A nanobody that recognizes a folded protein must often satisfy greasy and charged surfaces at once. The target here, a MarR family winged helix-turn-helix transcriptional regulator from an uncultured *Methanobrevibacter* species, poses that problem: an exposed phenylalanine on a loop, a greasy patch between helices, and charged residues at the edge. All structures and binding effects described here are computed, not measured.

Target: MKRAYDDLNPTDLTYLINIFYHQNCSQRDLADLLFVSESNVAQIIKRLERNEYITRTPDERNKSRKIINLTVKGKNTVFMIIKNMYEWEAEFFKDYSSEDVGKFKRMLYEYSQKTINSS

Starting nanobody: QVQLQESGGGLVQAGGSLRLSCAASGRTFPYQRSGWFRQAPGKEREFVTAIQTIDRSTNYADSVKGRFTISRDNAKNTAYLQMNSLKPEDTAVYYCAGTRGMGNIGIALGVYWGQGTQVTVSS

Predicted structure:
Amino acid sequence: MKRAYDDLNPTDLTYLINIFYHQNCSQRDLADLLFVSESNVAQIIKRLERNEYITRTPDERNKSRKIINLTVKGKNTVFMIIKNMYEWEAEFFKDYSSEDVGKFKRMLYEYSQKTINSS
Amino acid sequence: QVQLQESGGGLVQAGGSLRLSCAASGRTFPYQRSGWFRQAPGKEREFVTAIQTIDRSTNYADSVKGRFTISRDNAKNTAYLQMNSLKPEDTAVYYCAGTRGMGNIGIALGVYWGQGTQVTVSS
Repeated sequence: MKRAYDDLNPTDLTYLINIFYHQNCSQRDLADLLFVSESNVAQIIKRLERNEYITRTPDERNKSRKIINLTVKGKNTVFMIIKNMYEWEAEFFKDYSSEDVGKFKRMLYEYSQKTINSS
Repeated sequence: QVQLQESGGGLVQAGGSLRLSCAASGRTFPYQRSGWFRQAPGKEREFVTAIQTIDRSTNYADSVKGRFTISRDNAKNTAYLQMNSLKPEDTAVYYCAGTRGMGNIGIALGVYWGQGTQVTVSS
């Protein structure tokens, strides 16, 4: 994992996972979700875009708002993180509701299958 | 239904202090993060501070560093905001917020907002 992620730190990984889960989010949405300032979000998003993990496009419904989506590189990175999560996570998930954990795992599985089969 | 309830707001003179509380109902420990946002009249809501439930790490907006302190009582599922050296610029409605998530991977599954409590700092 370390060499494949040389241009990512743990904070970057958190952002990528949340962008995957909260598709079409804005920088303000991320600030709200992650409990950080918009300036901190802007700093991270600029780095992720420069390193080609994400793209930003104008929101058609609100042109002052840019939506953030993963590139193929970004999606592959999230899938690697999720794979490692399964190997690590059994003890941790006993403290969360099974509904939340099940929903997350199902969404990730379905998305990865569509990505593999469609692209 | 699980809800967040703020308390402790009010009117205080500049230089004074207030302590806000944010209590959550629920049987399990539902939040990965707890925190505070505020909205002054005519401005957009802004981040103030947050605390992570598990490792207790904190972060603060630059405007409140050194003056505000967040803490959490995990047994009571309650977050606290100690606000010292208050300034008129701190006048706002303060909203507590919580996220559910998968803690080790940092996914926020959603944000739950309180109703807000007014803090007014007179000069």

Numbering runs sequentially along each chain. In the starting model, the target's F35 meets R33 in the binder's CDR1, A50 and N59 in CDR2, A97, T99 and V111 in CDR3, and framework residues F37 and F47. The rest of CDR3 reaches the target's helices, where I105 meets M85, I107 meets I17 and Y21, and A108 lies against L33. At the edge, binder E44 and R45 form salt bridges with target R28 and D32. Each variant below changes the working design, the best found so far.

### Variant 1: M102Y

The binder with M102Y is predicted to match the working design, which stays as it was. M102 lies in CDR3 and has no steady contact with the target. The model gives no dependable placement for Y102 either. A larger aromatic ring seems to add little where there was no contact to improve.

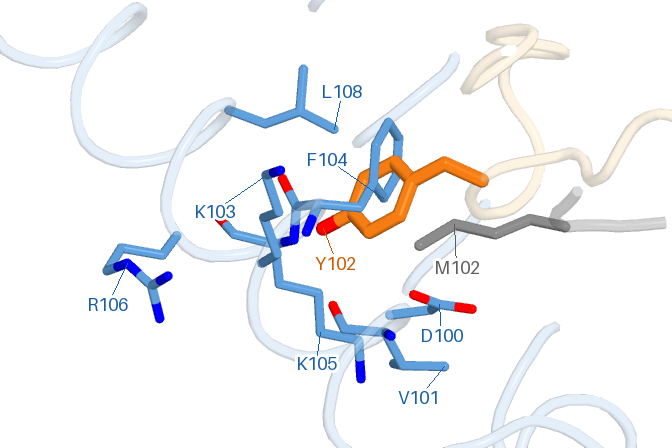
M102Y in CDR3, with the old side chain in gray, the new one in orange and target residues, including K103, F104 and R106, in blue. Here and below, any dashes link polar atoms that lie close in one sampled model; the discussion ignores those that don't recur across predictions.

### Variant 2: A97Y, G101K, I107T

If the binder is given A97Y, G101K and I107T, it will likely bind the target worse, so none is kept. In CDR3, A97 rests on the target's F35 and I107 on I17 and Y21, while G101 touches nothing steadily. The new side chains cannot be placed reliably. Threonine's hydroxyl may suit the greasy site of I107 poorly, but the three substitutions came together and the blame cannot be divided.

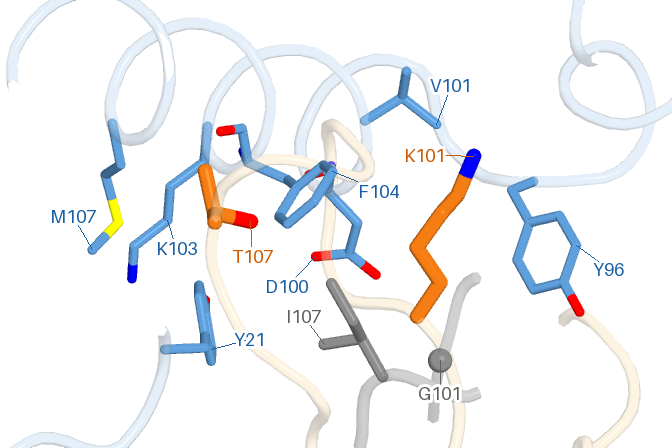
I107T and G101K laid onto the earlier pose, near target residues Y21, Y96 and K103.

### Variant 3: S34R, G98N, L109R

With S34R, G98N and L109R, predicted binding comes out about equal to the working design, which is retained. S34 in CDR1 and G98 in CDR3 lie at the margin of the target's F35, and their replacements do the same. L109 in CDR3 gives up its contact with Y21, and R109 only grazes H22 as the pose shifts. These contacts do not show whether one change offsets another.

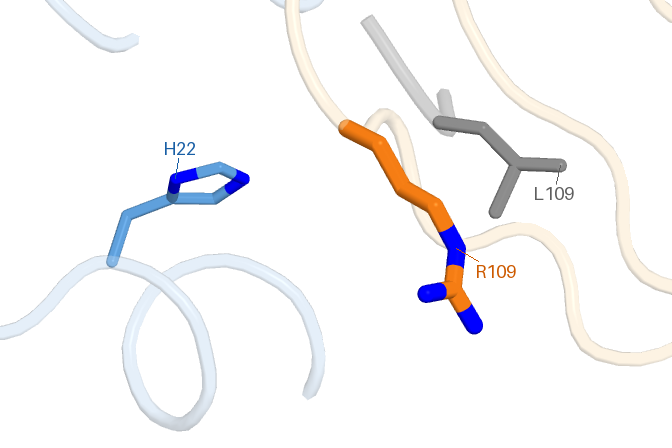
L109R near the target's H22, with the old binder laid onto the new pose.

### Variant 4: R33F

The binder with R33F is predicted to underperform the working design, so R33 stays. This CDR1 arginine lies against the target's F35; F33 has no trustworthy position in the model. Contact with F35 alone does not explain the loss, since phenylalanine could in principle make one too. The missing positive charge and hydrogen-bonding ability may matter.

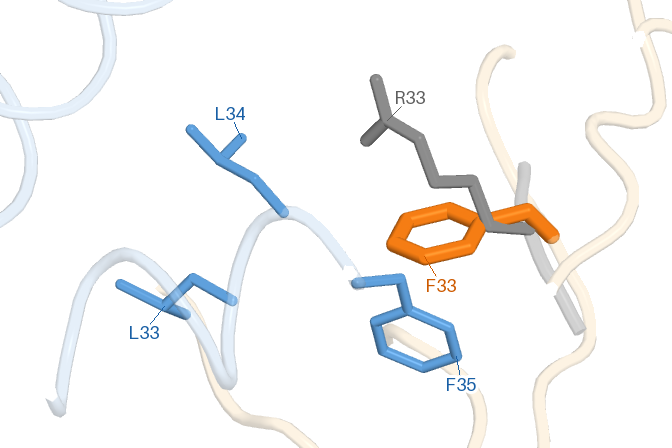
R33F laid onto the earlier pose, beside the target's L33, L34 and F35.

### Variant 5: P30L, N104P, I105L

If the binder is given P30L, N104P and I105L, it will likely bind the target better, and all three are carried forward. In CDR1, P30 has no steady contact, whereas L30 brushes T115. In CDR3, N104 loses a marginal touch on M85 on becoming proline, while residue 105 extends its contact from M85 to I17 and I82 as well. Binder R33 also gains a side-chain hydrogen bond to the backbone of L34. Leucine's fit among greasy neighbors is a plausible contributor, but the gain belongs to the group.

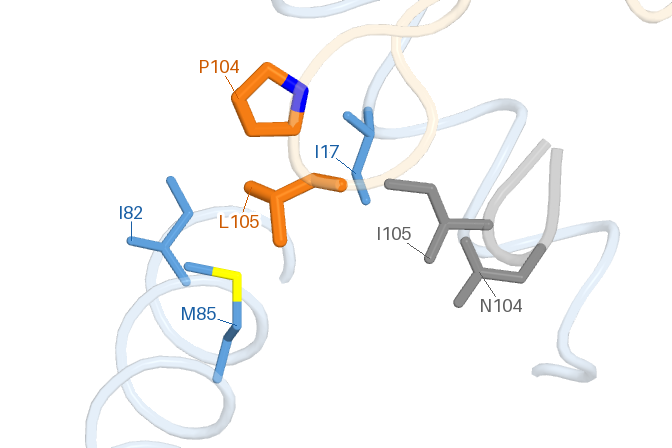
I105L and N104P near the target's I17, I82 and M85, with the old binder laid onto the new pose.

### Variant 6: R100Y

With R100Y, predicted binding comes out far weaker than for the working design, so R100 remains. This CDR3 arginine only skims the target's I116 and N117, and Y100 has no dependable placement. Such slight contacts do not account for so large a drop. Loss of the positive charge is one possible factor.

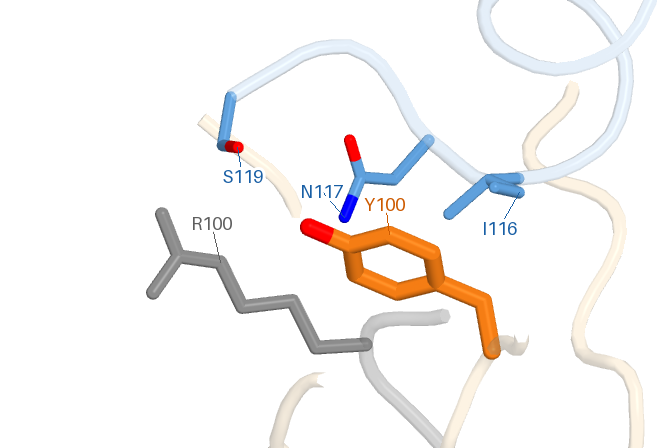
R100Y laid onto the earlier pose, near the target's I116, N117 and S119.

### Variant 7: R33K, L105I, G110A

The binder with R33K, L105I and G110A is predicted to underperform the working design, and all three are dropped. In CDR1, R33 lies on F35 and hydrogen-bonds to the backbone of L34. In CDR3, L105 touches I17, I82 and M85, while G110 grazes L33. None of the replacements is placed with confidence. Lysine keeps the charge of R33, and isoleucine the greasy character of L105, so neither property alone guarantees binding; which substitution does the harm is unresolved.

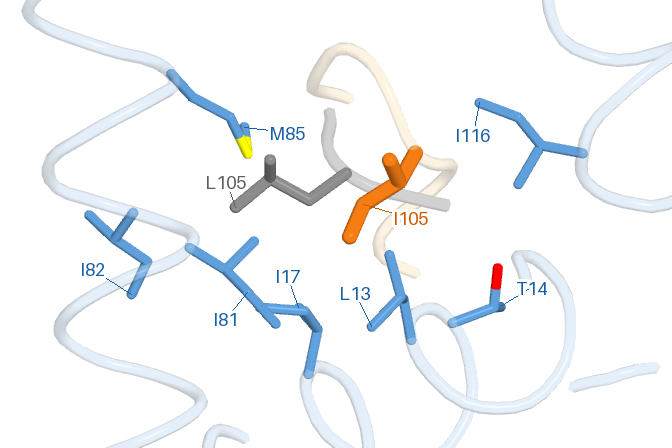
L105I among target residues including I17, I82 and M85.

### Variant 8: R27K

If the binder is given R27K, it will likely bind the target no differently, and the working design keeps R27. This CDR1 arginine has a marginal contact with S118, which K27 lacks after a shift in pose. The positive charge is preserved, and the lost contact was small, which may be why little changes.

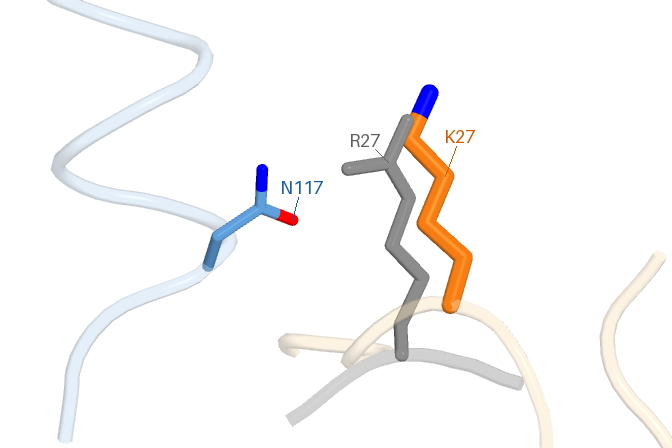
R27K near the target's N117, with the old binder laid onto the new pose.

### Variant 9: R27T, L30Q, R100D

With R27T, L30Q and R100D, predicted binding comes out far weaker than for the working design, so none is adopted. In CDR1, R27 and L30 lightly touch S118 and T115; in CDR3, R100 lightly touches I116 and N117. The replacements have no reliable positions. Two positive charges disappear and a negative one arrives, which may contribute, but the trio does not reveal each member's share.

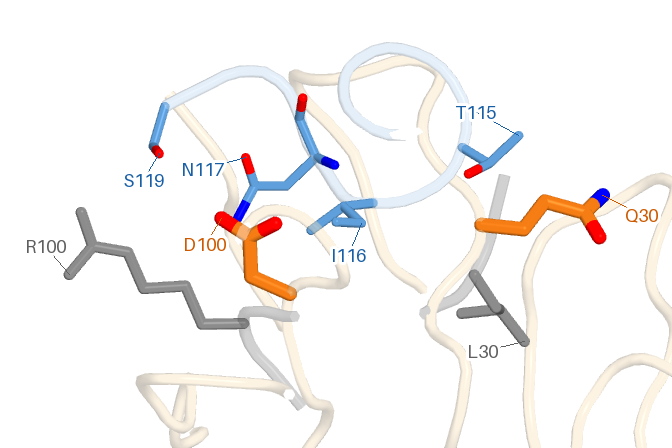
L30Q and R100D laid onto the earlier pose, near the target's T115, I116 and N117.

### Variant 10: Y112F

The binder with Y112F is predicted to match the working design, which retains Y112. Near the end of CDR3, this tyrosine makes only a fringe contact with N117, and F112 makes none that is steady. The substitution removes a hydroxyl but keeps the aromatic ring, so the hydroxyl appears to contribute little here.

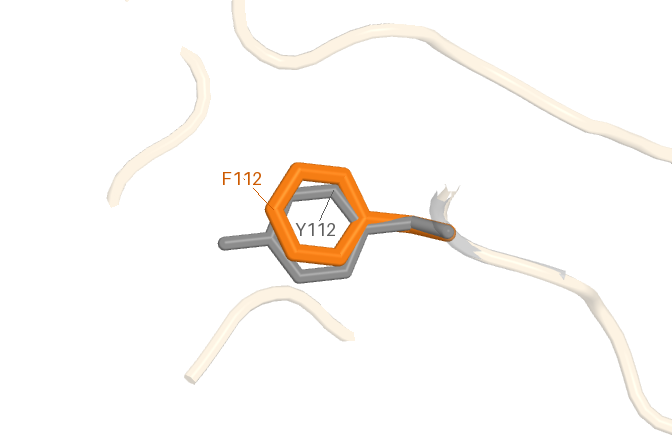
Y112F, with the old binder laid onto the new pose and no target residue close enough to be drawn.

### Variant 11: Q52N, T99Q, A108F

If the binder is given Q52N, T99Q and A108F, it will likely bind the target better, and all three enter the working design. Residue 52 in CDR2 has no steady contact before or after. In CDR3, Q99 keeps the contact with F35 and adds a side-chain hydrogen bond to the backbone of L33. F108 keeps its own backbone's hydrogen bonds to N18 and H22, and its ring reaches L34 as well as L33. The shifted pose loses R33's bond to L34 and L105's contact with I17. Added polar and aromatic contacts may outweigh those losses, though credit stays shared.

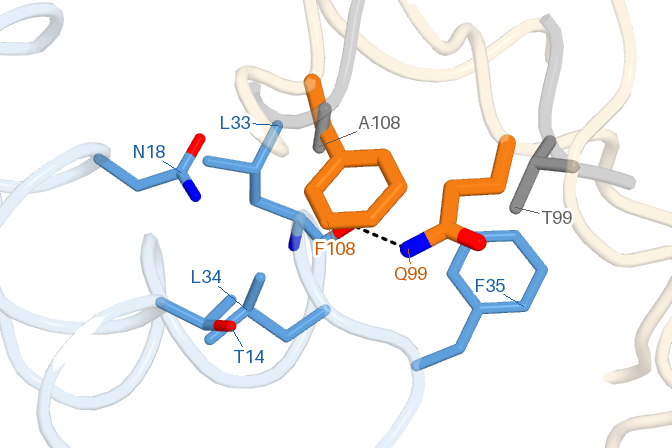
A108F and T99Q beside the target's N18, L33, L34 and F35.

### Variant 12: R33E, N59V, V111A

With R33E, N59V and V111A, predicted binding comes out far weaker than for the working design, so all three are rejected. All the original residues meet the target's F35: R33 and V111 by side-chain contact, N59 by a side-chain hydrogen bond to its backbone. None of the new residues can be placed confidently. The group reverses a charge, removes a hydrogen-bonding side chain and trims a greasy one; any of these may hurt, and the test does not separate them.

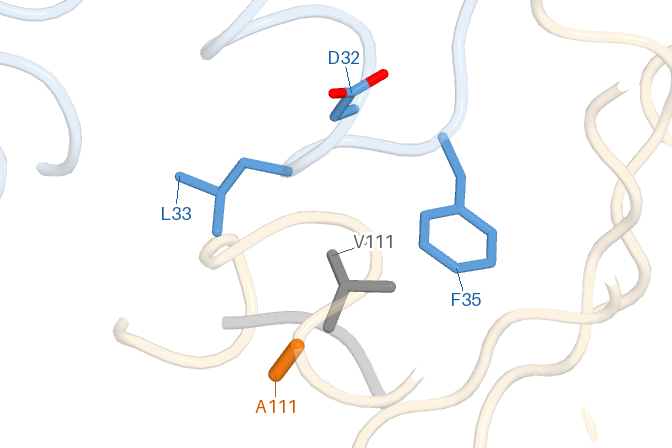
V111A laid onto the earlier pose, near the target's D32, L33 and F35.

### Variant 13: G110L

The binder with G110L is predicted to outbind the working design, and the substitution is carried forward. G110 in CDR3 has only a fringe contact with L33; L110 lightly touches Y21, H22 and L33. As the pose shifts, L30 gains a contact with Y109 and L105 gives up M85. Since this is a single substitution, the gain is its own, probably helped by the added greasy surface.

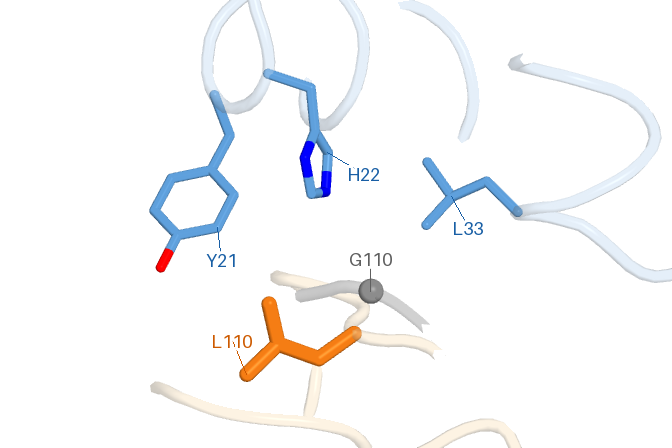
G110L near the target's Y21, H22 and L33, with the old binder laid onto the new pose.

### Variant 14: Q32Y, M102F, I107V

If the binder is given Q32Y, M102F and I107V, it will likely bind the target no differently, so the working design stands. In CDR1, Q32 has no steady contact, but Y32 meets R106 and Y109. In CDR3, F102 gains Y21, while V107 keeps I107's contacts with I17 and M85 and its backbone hydrogen bond to N18. L105 gains M85 and W88, but L30 loses Y109 and F108 loses Y86. The losses may cancel the gains.

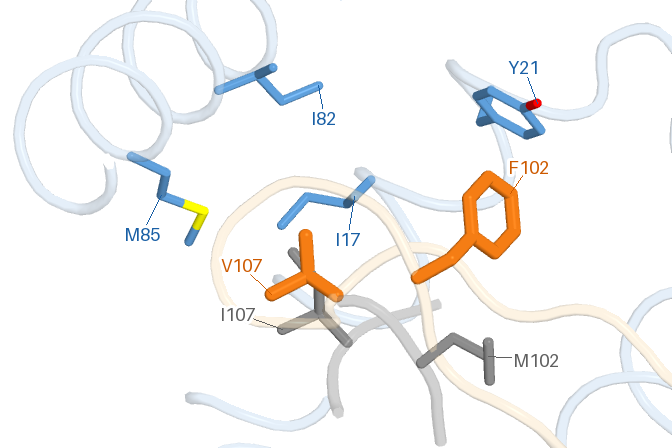
I107V and M102F near the target's I17, Y21, I82 and M85.

### Variant 15: G35A, A97D, I107V

With G35A, A97D and I107V, predicted binding comes out far weaker than for the working design, and none is kept. Binder G35 in CDR1 grazes the target's F35, and A97 in CDR3 rests on it; their replacements, like V107, lack reliable positions. An acidic group against an aromatic ring is a plausible problem. I107V also appeared in Variant 14 without a net cost, which casts more suspicion on the other two.

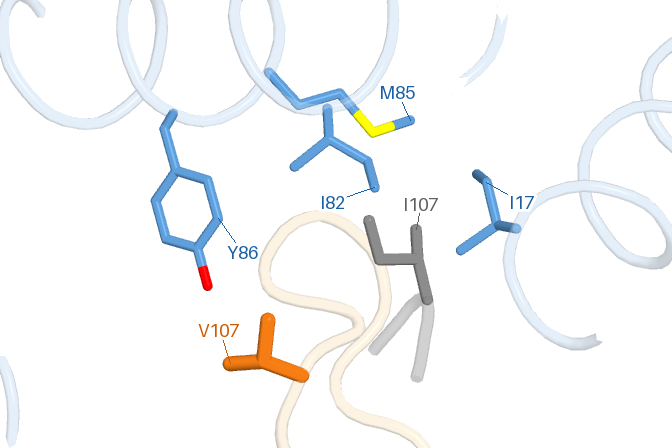
I107V laid onto the earlier pose, near the target's I17, I82, M85 and Y86.

### Variant 16: L109S

The binder with L109S is predicted to fall far short of the working design, so L109 stays. In the current pose, this CDR3 residue's backbone hydrogen-bonds to N18 and H22, and its side chain lies on N18 and L33. S109 keeps the backbone bonds but loses the side-chain contacts. Serine is probably too small and polar to replace them. New contacts from R33 to L34 and I107 to T14 do not compensate.

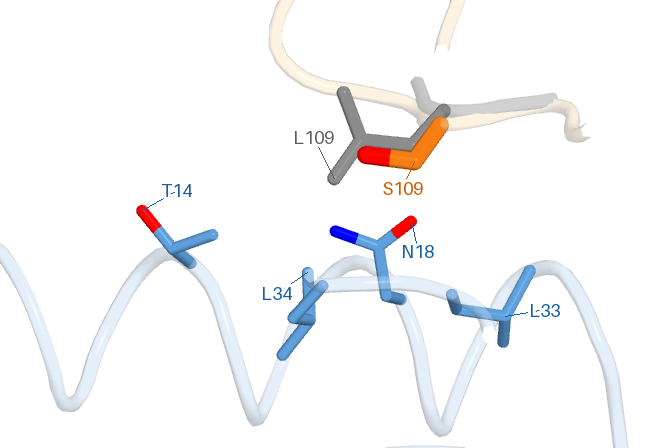
L109S near the target's T14, N18, L33 and L34.

### Variant 17: N59V

If the binder is given N59V, it will likely bind the target worse, so N59 is retained. In CDR2, the asparagine side chain hydrogen-bonds to the backbone of F35. V59 has no steady contact. Valine's side chain cannot form hydrogen bonds, the likeliest reason for the loss.

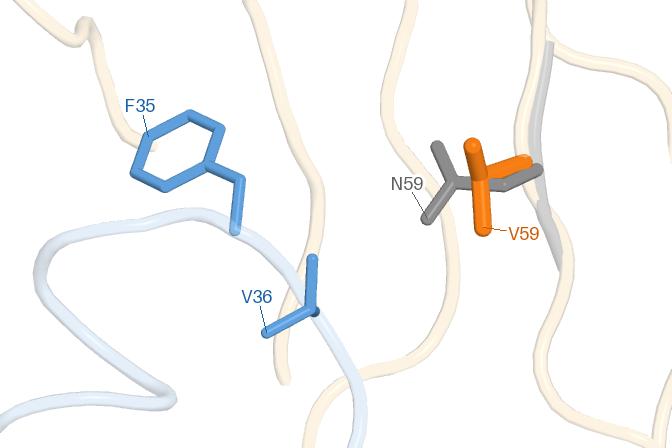
N59V beside the target's F35 and V36.

### Variant 18: I107V

With I107V, predicted binding comes out about equal to the working design, which keeps I107. V107 preserves the contacts with I17 and M85 and the backbone hydrogen bond to N18. L105 gains M85 while F108 loses Y86. Valine is slightly smaller but still greasy, which seems sufficient at this CDR3 position.

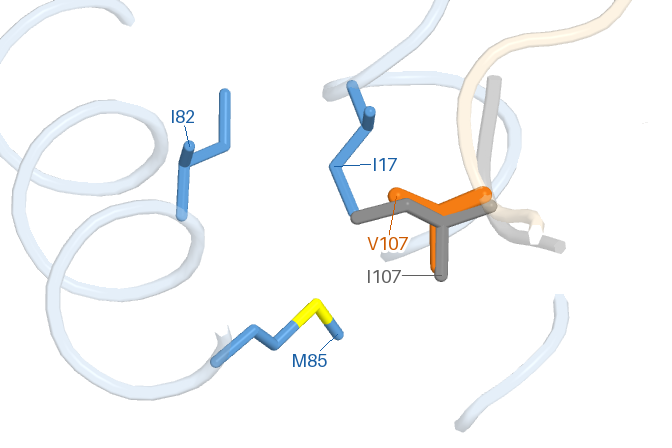
I107V near the target's I17, I82 and M85.

### What this target wants from a binder

The best design overall is the one reached with G110L, predicted to bind far better than the starting nanobody. It carries P30L, Q52N, T99Q, N104P, I105L, A108F and G110L.

Final design: QVQLQESGGGLVQAGGSLRLSCAASGRTFLYQRSGWFRQAPGKEREFVTAINTIDRSTNYADSVKGRFTISRDNAKNTAYLQMNSLKPEDTAVYYCAGQRGMGPLGIFLLVYWGQGTQVTVSS

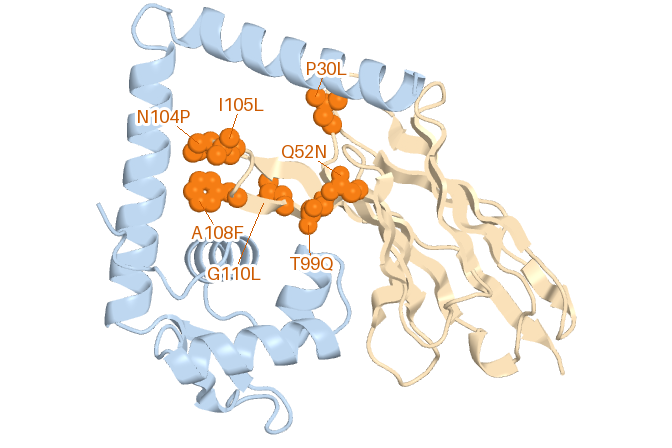
The whole final complex, with the target in pale blue, the binder in pale orange and the side chains that differ from the start as orange spheres.

The predictions favor a binder that surrounds the target's F35 and extends a greasy CDR3 toward the helices. Around F35, they favor arginine at 33 and asparagine at 59: R33F and N59V each weaken predicted binding alone. Alanine at 97 and valine at 111 also line this site, but their replacements were tested only in groups. Glutamine at 99 arrived in a successful group and pairs contact with F35 with a hydrogen bond to the backbone of L33.

Toward the helices, the predictions favor greasy side chains. Isoleucine and valine serve equally well at 107. Leucine at 110 improves on glycine, and leucine at 109 is far better than serine in the final setting, although arginine was tolerated there within a group in the starting design. Leucine at 105 and phenylalanine at 108 make suitable contacts, but their separate contributions remain unknown.

Arginine at 100 is worth keeping despite its slight contacts, since R100Y alone is costly. Position 27 accepts lysine, and position 112 accepts phenylalanine. The framework salt bridges from E44 to R28 and R45 to D32 persist in the final model, but were never tested by substitution. The clearest things to avoid are losing the hydrogen-bonding side chain at 59, placing serine at 109, and replacing the arginines at 33 or 100 with aromatic residues. Acidic residues at 33, 97 and 100 appeared only in groups that fared far worse, a reason for caution rather than proof against them.